# Mutations in a minibinder against a DUF3168 domain-containing protein

The target was a DUF3168 domain-containing protein from Pseudomonadota.

Target sequence: MRTTVYARLFDRLADLIPSLQSAHAGAVFCAPPRIPDDMAVYCHIAAVEGDMRLIELADDNQKKGAVMPAPWLKLRVDMANKLAEVLEMEDTFGYQVIYTGGSAVNPRRAQINMFAMNWLQVMVNFELCFQPADVSVAA

Starting binder sequence: QKIYEFTIDKPTAQELVDILRVAFTLPDVEVKFKKEGDDSYLEITYGDDVYVFKLKDLFFKLQ

All structures and binding outcomes described here were predicted by computation, and none was measured.

## Thr12→Asp + Ala13→Val

The first candidate carried the binder mutations Thr12→Asp + Ala13→Val, which worsened predicted binding. Asp12, in the loop before the binder's helix, brought a negative charge close to target Asp38, a plausible source of repulsion. Val13, in the helix, lost alanine's contact with target Met39 but reached Val122. Neither mutation was tested alone, and the starting design remained the running best.

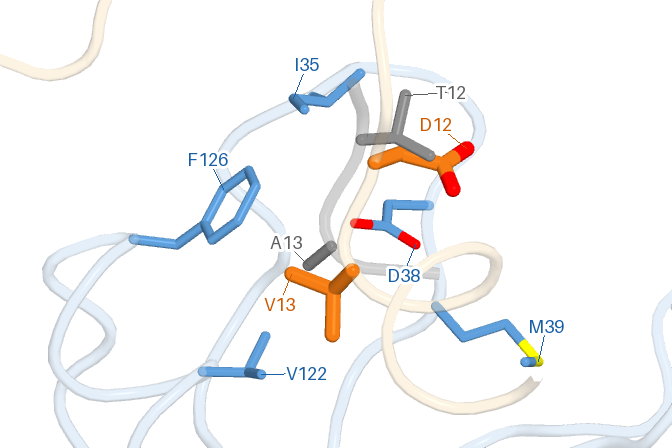
Thr12→Asp + Ala13→Val near target Asp38, Met39 and Val122, with old side chains gray, new ones orange and target residues blue. The close-ups each come from a single predicted structure, whose polar contacts are dashed; some don't hold up in repeat predictions, and the text doesn't count them.

## Arg21→Lys

Swapping in Arg21→Lys left an about equally good predicted binder. At this helix position, lysine preserved the hydrogen bonds to the backbone of target Met68 and Pro69 and lost only the contact with Pro71. Either long, positive side chain apparently served, and Arg21 was retained.

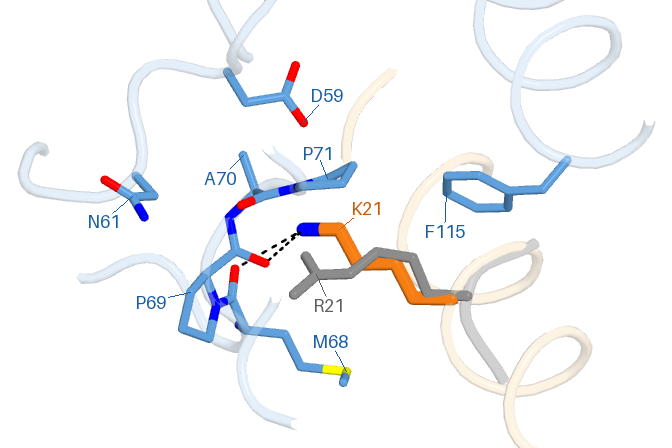
Arg21→Lys near target Met68, Pro69, Pro71 and Phe115.

## Gln14→Arg + Val22→Glu

Relative to the running best, Gln14→Arg + Val22→Glu was predicted to be beneficial. Arg14 kept glutamine's contacts with target Asp38 and Met39 and added a salt bridge to Asp59, on a target strand. Farther along the helix, Glu22 made no lasting contact where valine had grazed target Met68. The new charge pair probably outweighed the loss of hydrogen bonds from binder Arg21 to the target backbone. Both mutations were carried forward.

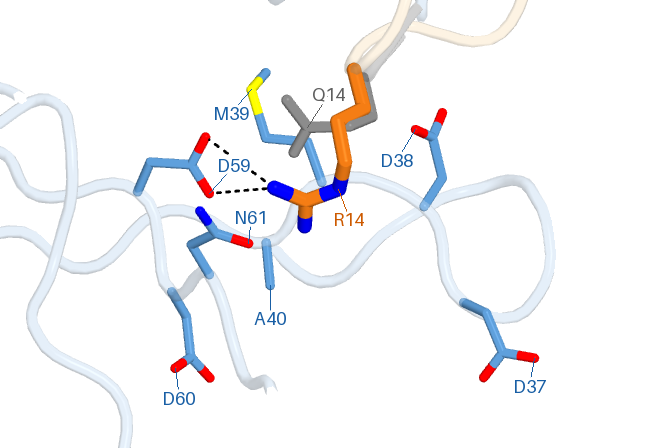
Gln14→Arg near target Asp38, Met39 and Asp59.

## Ala13→Arg

The next candidate carried Ala13→Arg, which improved predicted binding. Alanine had touched target Met39 and Phe126. Arginine also reached Val122, Met123 and Leu128, hydrogen-bonded to the Met39 backbone, and took over the salt bridge to target Asp59 from binder Arg14. Its long aliphatic stem and charged tip appeared to suit a hydrophobic site with an acidic residue beside it. This candidate became the running best.

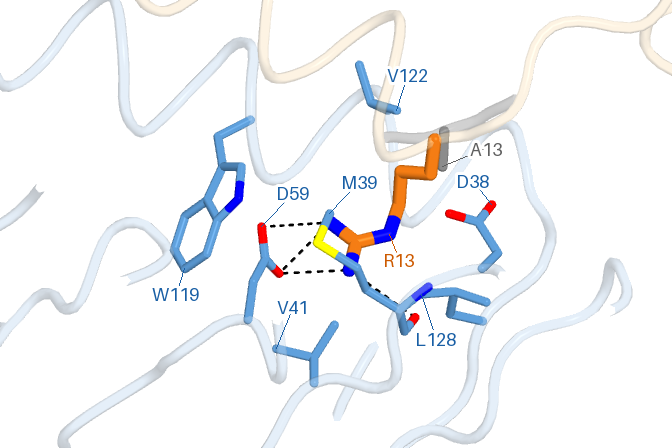
Ala13→Arg near target Met39, Asp59, Val122 and Leu128.

## Arg13→Lys + Phe59→Pro

Introducing Arg13→Lys + Phe59→Pro gave a far weaker predicted binder, which was set aside. Lys13 still paired with target Asp59 but lost the Met123 contact and the hydrogen bond to the Met39 backbone. In a binder loop, Pro59 met target Ile35, whereas phenylalanine had no stable partner in the running best.

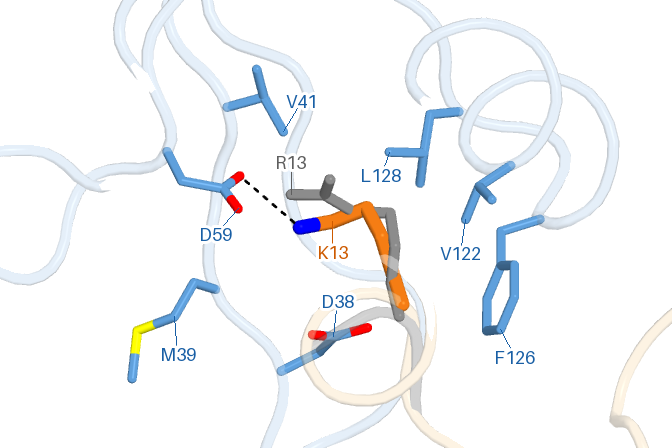
Arg13→Lys near target Met39, Val41 and Asp59.

## Phe59→Pro

On its own, Phe59→Pro was predicted to be neutral and was not adopted. Proline only brushed target Ile35, while binder Leu62 and Gln63 gained contacts with target Asn125. This implicated Lys13 in the preceding loss and suggested that position 13 needed arginine's broad, hydrogen-bonding guanidinium group as well as its charge.

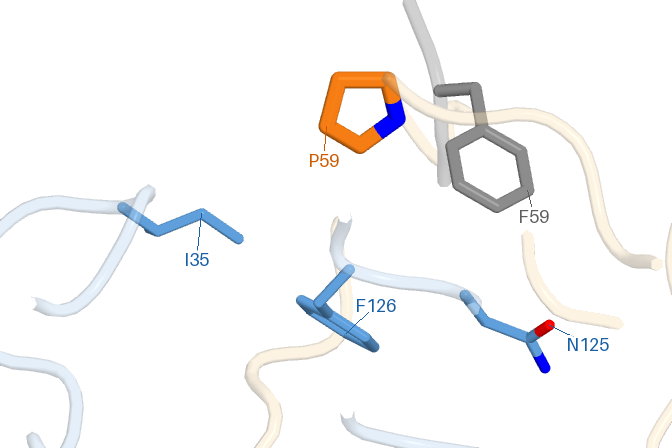
Phe59→Pro near target Ile35, Asn125 and Phe126.

## Leu16→Trp + Arg21→Leu

This candidate combined Leu16→Trp + Arg21→Leu, which greatly worsened modelled binding. In the helix, Trp16 met the same target residues as leucine, Val122 and Phe126. Leu21 stayed against target Pro71 and Phe115 but could not form the salt bridge to Asp91 or the hydrogen bond to Thr92 that arginine now made. Losing these polar bonds was a likely cost, although tryptophan's bulk may have contributed. Neither mutation was kept.

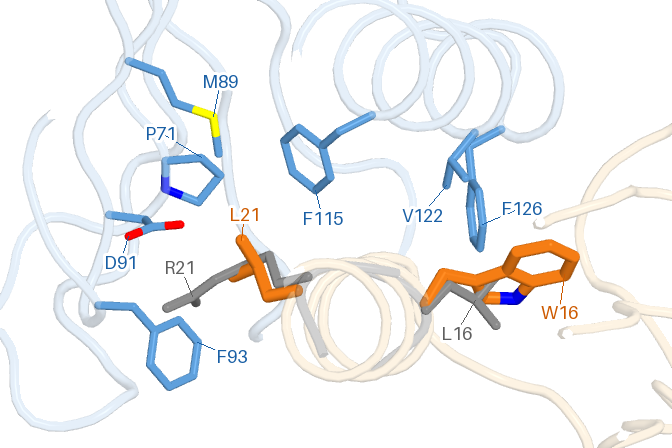
Leu16→Trp + Arg21→Leu near target Asp91, Phe115, Val122 and Phe126.

## Arg13→Pro + Phe24→Tyr

Swapping in Arg13→Pro + Phe24→Tyr left a much weaker predicted binder, and both were dropped. Proline, which lacks a backbone amide hydrogen and a charge, lost the hydrogen bond to target Asp38 and the salt bridge to Asp59. Late in the helix, Tyr24 stayed against target Met114 and Phe115 and hydrogen-bonded to Asn118. The losses at position 13 seemed the likelier cause.

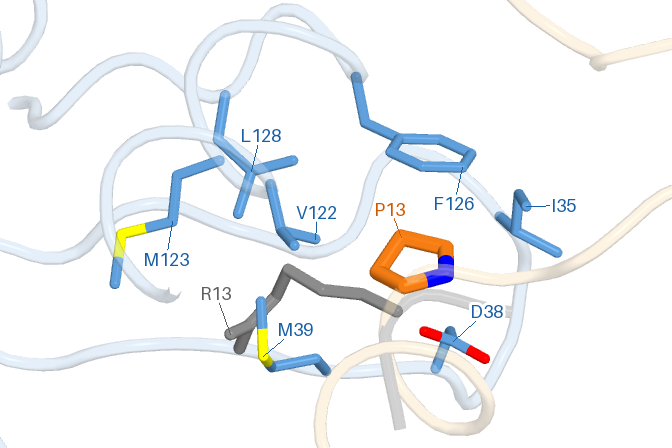
Arg13→Pro near target Asp38, Met39 and Phe126.

## Arg13→Ser + Phe59→Arg

Arg13→Ser + Phe59→Arg was computed to be detrimental, so the running best stood. Ser13 hydrogen-bonded to target Asp38 but kept only Phe126 among arginine's hydrophobic partners. Binder Arg59, like the phenylalanine it replaced, found no consistent contact. Binder Arg14 regained its salt bridge to target Asp59, which apparently could not compensate for the short side chain at position 13.

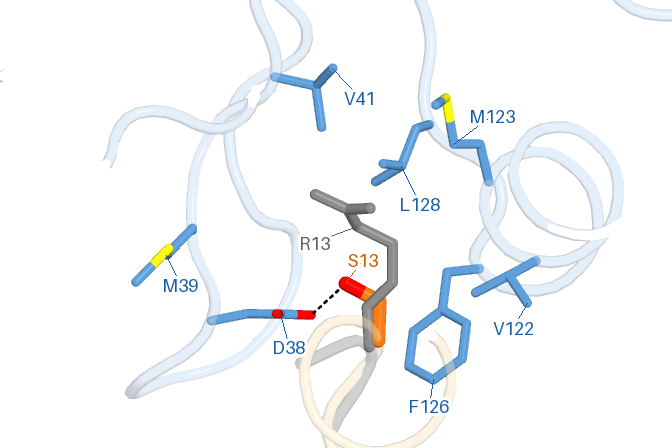
Arg13→Ser near target Asp38, Val122 and Phe126.

## Asp28→Asn

The next mutation was Asp28→Asn, which left predicted binding about the same and was not retained. Both side chains only skimmed target Gln111 from a binder loop, so the negative charge there seemed to matter little.

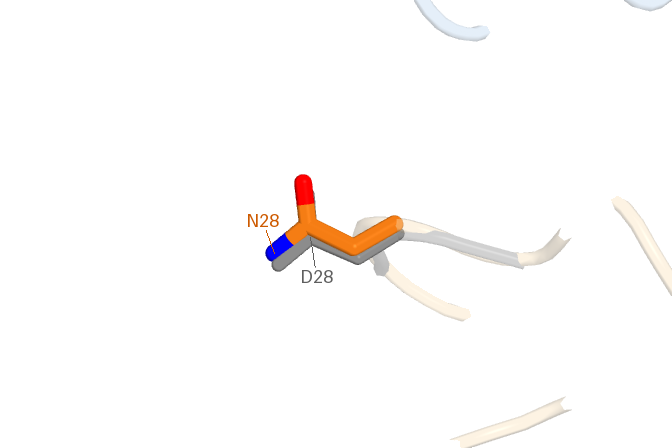
Asp28→Asn, with no target residue near enough to be drawn.

## Arg13→Tyr + Asp18→Ser

Substituting Arg13→Tyr + Asp18→Ser produced a weaker predicted binder, which was discarded. Tyr13 lay against much of arginine's hydrophobic site and hydrogen-bonded to target Asp59 and Trp119, but lacked the salt bridge and the bond to the Met39 backbone. Helix position 18 did not engage the target before or after. Filling the site with a neutral ring was apparently insufficient.

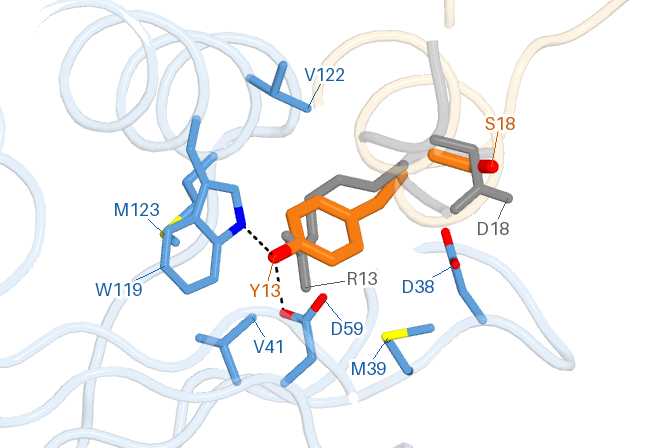
Arg13→Tyr + Asp18→Ser, shown with target Met39, Asp59 and Trp119.

## Glu30→Gln

Glu30→Gln was predicted to be neutral relative to the running best and was not adopted. Neither residue held a contact with the target from this position in the binder's second strand, which probably explained why the charge was dispensable.

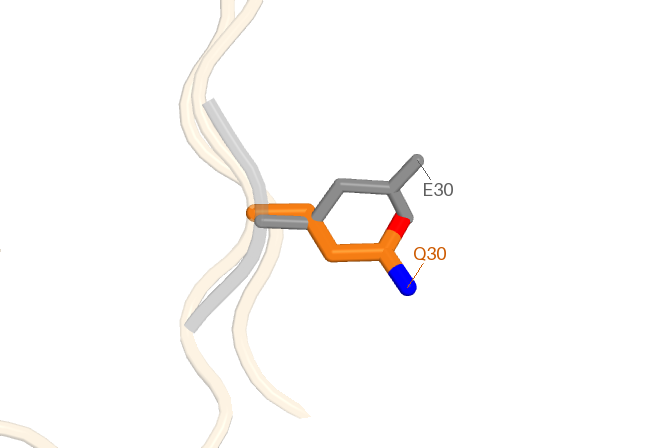
Glu30→Gln, with no target residue within drawing distance.

## Leu58→Thr + Phe59→Lys

This candidate carried Leu58→Thr + Phe59→Lys, which had little effect on modelled binding. Thr58 lost most of leucine's contact with target Phe126, while Lys59 hydrogen-bonded to the backbone of target Arg34. These loop changes may have offset each other, or both may have been unimportant. The running best was unchanged.

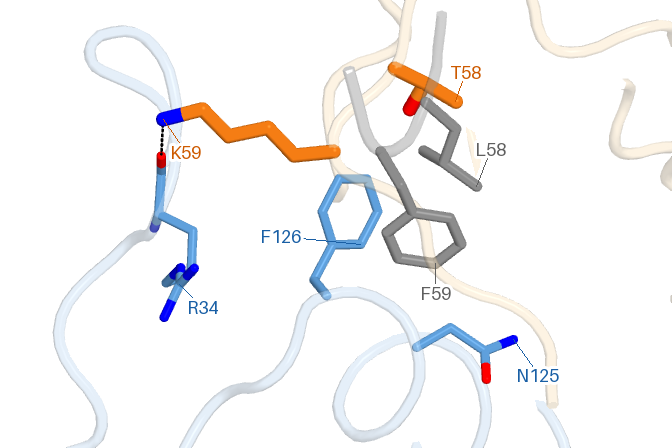
Leu58→Thr + Phe59→Lys near target Arg34, Asn125 and Phe126.

## Phe59→Ser

Swapping in Phe59→Ser gave a comparable predicted binder, and phenylalanine was retained. Neither side chain had a persistent target partner. Together with the proline result, this suggested that the loop position tolerated very different shapes.

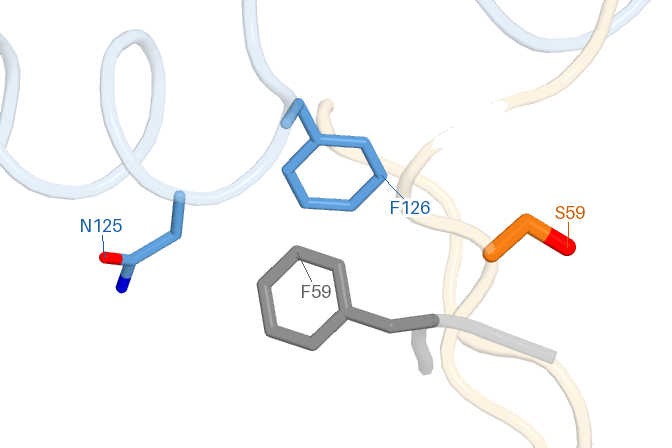
Phe59→Ser, shown with target Asn125 and Phe126.

## Asp28→Gln + Phe33→Gln

Asp28→Gln + Phe33→Gln was computed to be neutral and was not carried forward. Position 28 remained only lightly in touch with target Gln111. In the second strand, Gln33 gave up phenylalanine's contact with target Val122 but hydrogen-bonded to Asn118 and Asn125. Polar bonds plausibly replaced hydrophobic contact along this amide-rich side of the target helix.

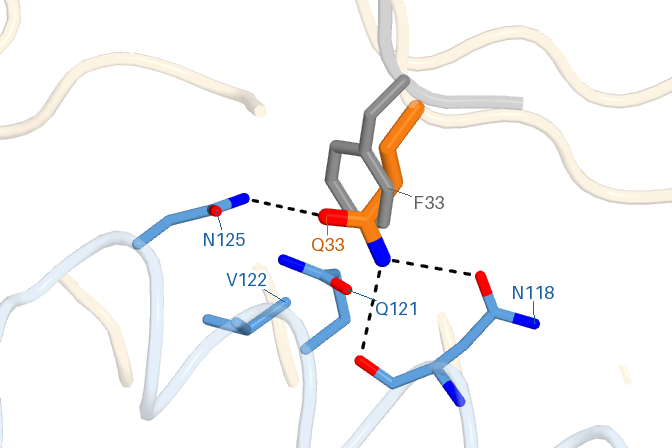
Phe33→Gln near target Asn118, Gln121, Val122 and Asn125.

## Arg13→Ser + Phe24→Tyr

The next pair was Arg13→Ser + Phe24→Tyr, which worsened predicted binding and was rejected. Ser13 again lost the salt bridge to target Asp59 and most hydrophobic contacts. Tyr24 preserved the contacts with target Met114 and Phe115 and hydrogen-bonded to Asn118. The similar decline in both Ser13 candidates pointed to serine, although tyrosine was never tested alone.

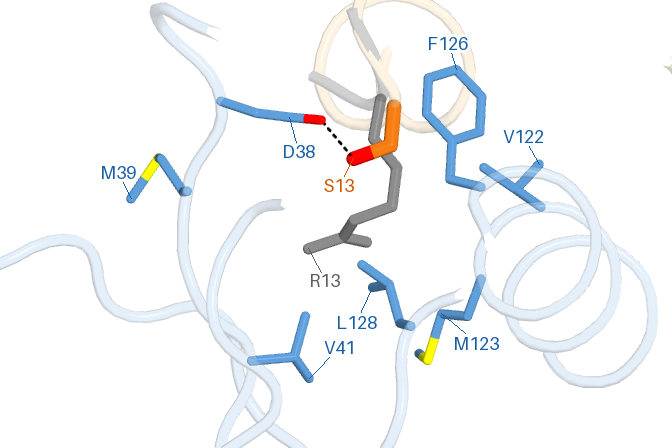
Arg13→Ser near target Asp38, Met123, Phe126 and Leu128.

## Arg13→Tyr + Phe24→Gly

Introducing Arg13→Tyr + Phe24→Gly left a far weaker predicted binder, which was not kept. Tyr13 again replaced the salt bridge with hydrogen bonds. Gly24 retained backbone hydrogen bonds to target Arg108 and Gln111 but had no side chain to cover Met114, Phe115 and Asn118. The decline exceeded that of the earlier Tyr13 candidate, suggesting an added cost from the missing ring or from glycine loosening the helix.

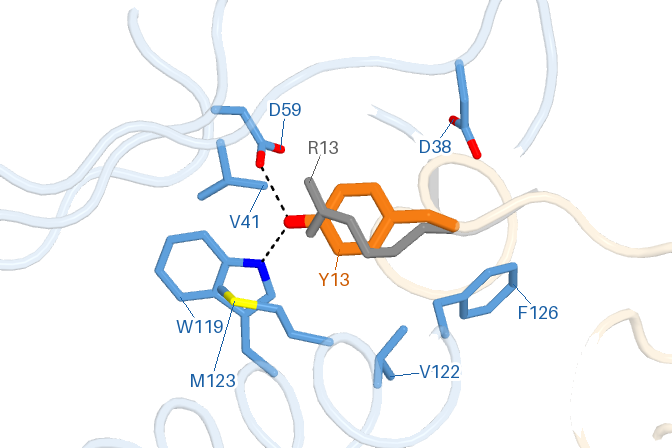
Arg13→Tyr near target Val41, Asp59, Trp119 and Phe126.

## Leu20→Met + Val31→His

Relative to the running best, Leu20→Met + Val31→His was predicted to be detrimental, and both were dropped. In the helix, Met20 kept leucine's contacts with target Phe115 and Asn118 and added Trp119. In the second strand, His31 exchanged valine's packing against target Asn118 for a backbone hydrogen bond. Binder Leu16 also lost touch with target Val122, but the contacts did not clearly explain the decline.

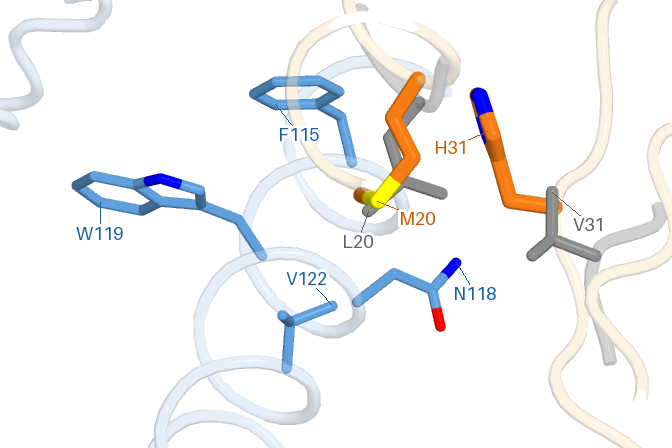
Leu20→Met + Val31→His near target Phe115, Asn118, Trp119 and Val122.

## Leu16→Phe + Asp18→Lys

This candidate carried Leu16→Phe + Asp18→Lys, which improved predicted binding. Phe16 placed an aromatic ring against leucine's target partners, Val122 and Phe126. Lys18 reached target Pro69, which aspartate had not, while binder Arg14 and Arg21 gained contacts with Met68 and Pro69, respectively, in the same target loop. A fuller hydrophobic fit, closer engagement of that loop, or both could have been responsible. Both mutations were kept.

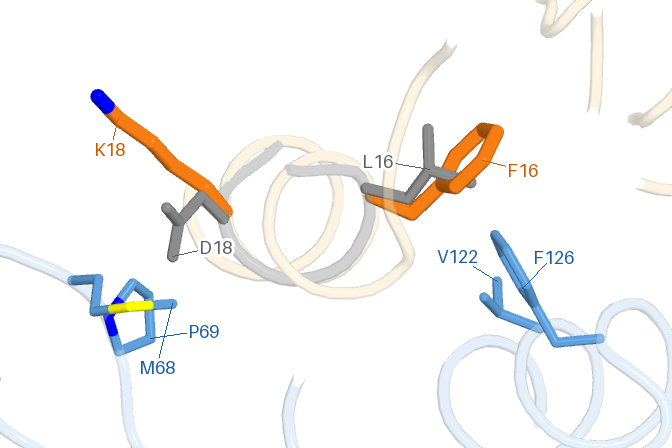
Leu16→Phe + Asp18→Lys near target Met68, Pro69, Val122 and Phe126.

## Ala13→Arg + Gln14→Arg + Leu16→Phe + Asp18→Lys + Val22→Glu

The best design overall combined these five mutations. Its predicted binding was far better than that of the starting design, and its interface was modelled with confidence.

Final binder sequence: QKIYEFTIDKPTRREFVKILREAFTLPDVEVKFKKEGDDSYLEITYGDDVYVFKLKDLFFKLQ

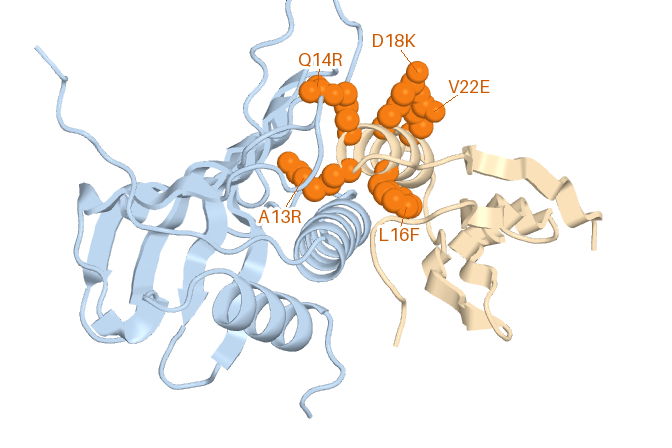
The whole final complex, with the target pale blue, the binder pale orange and side chains that differ from the start as orange spheres.

The predictions favored a binder helix that laid hydrophobic side chains along target Phe115, Trp119, Val122 and Phe126 and directed positive ones toward target Asp59 and Asp91. The clearest preference was for arginine at binder position 13, where it combined a salt bridge, backbone hydrogen bonding and hydrophobic contact. A long, positive residue suited position 21, and an aromatic ring appeared to suit position 24. Binder Arg14, Phe16 and Lys18 were favored only as members of pairs, while binder Val17, Leu20, Val31 and Phe60 supplied further nonpolar contacts. Binder positions 28, 30, 33, 58 and 59 accepted polar residues without predicted gain.

The predictions disfavored every candidate that replaced Arg13, even with lysine. With less certainty, because the mutations came in pairs, they also argued against an acidic residue at binder position 12 beside target Asp38, glycine at 24, tryptophan at 16 with leucine at 21, and methionine at 20 with histidine at 31.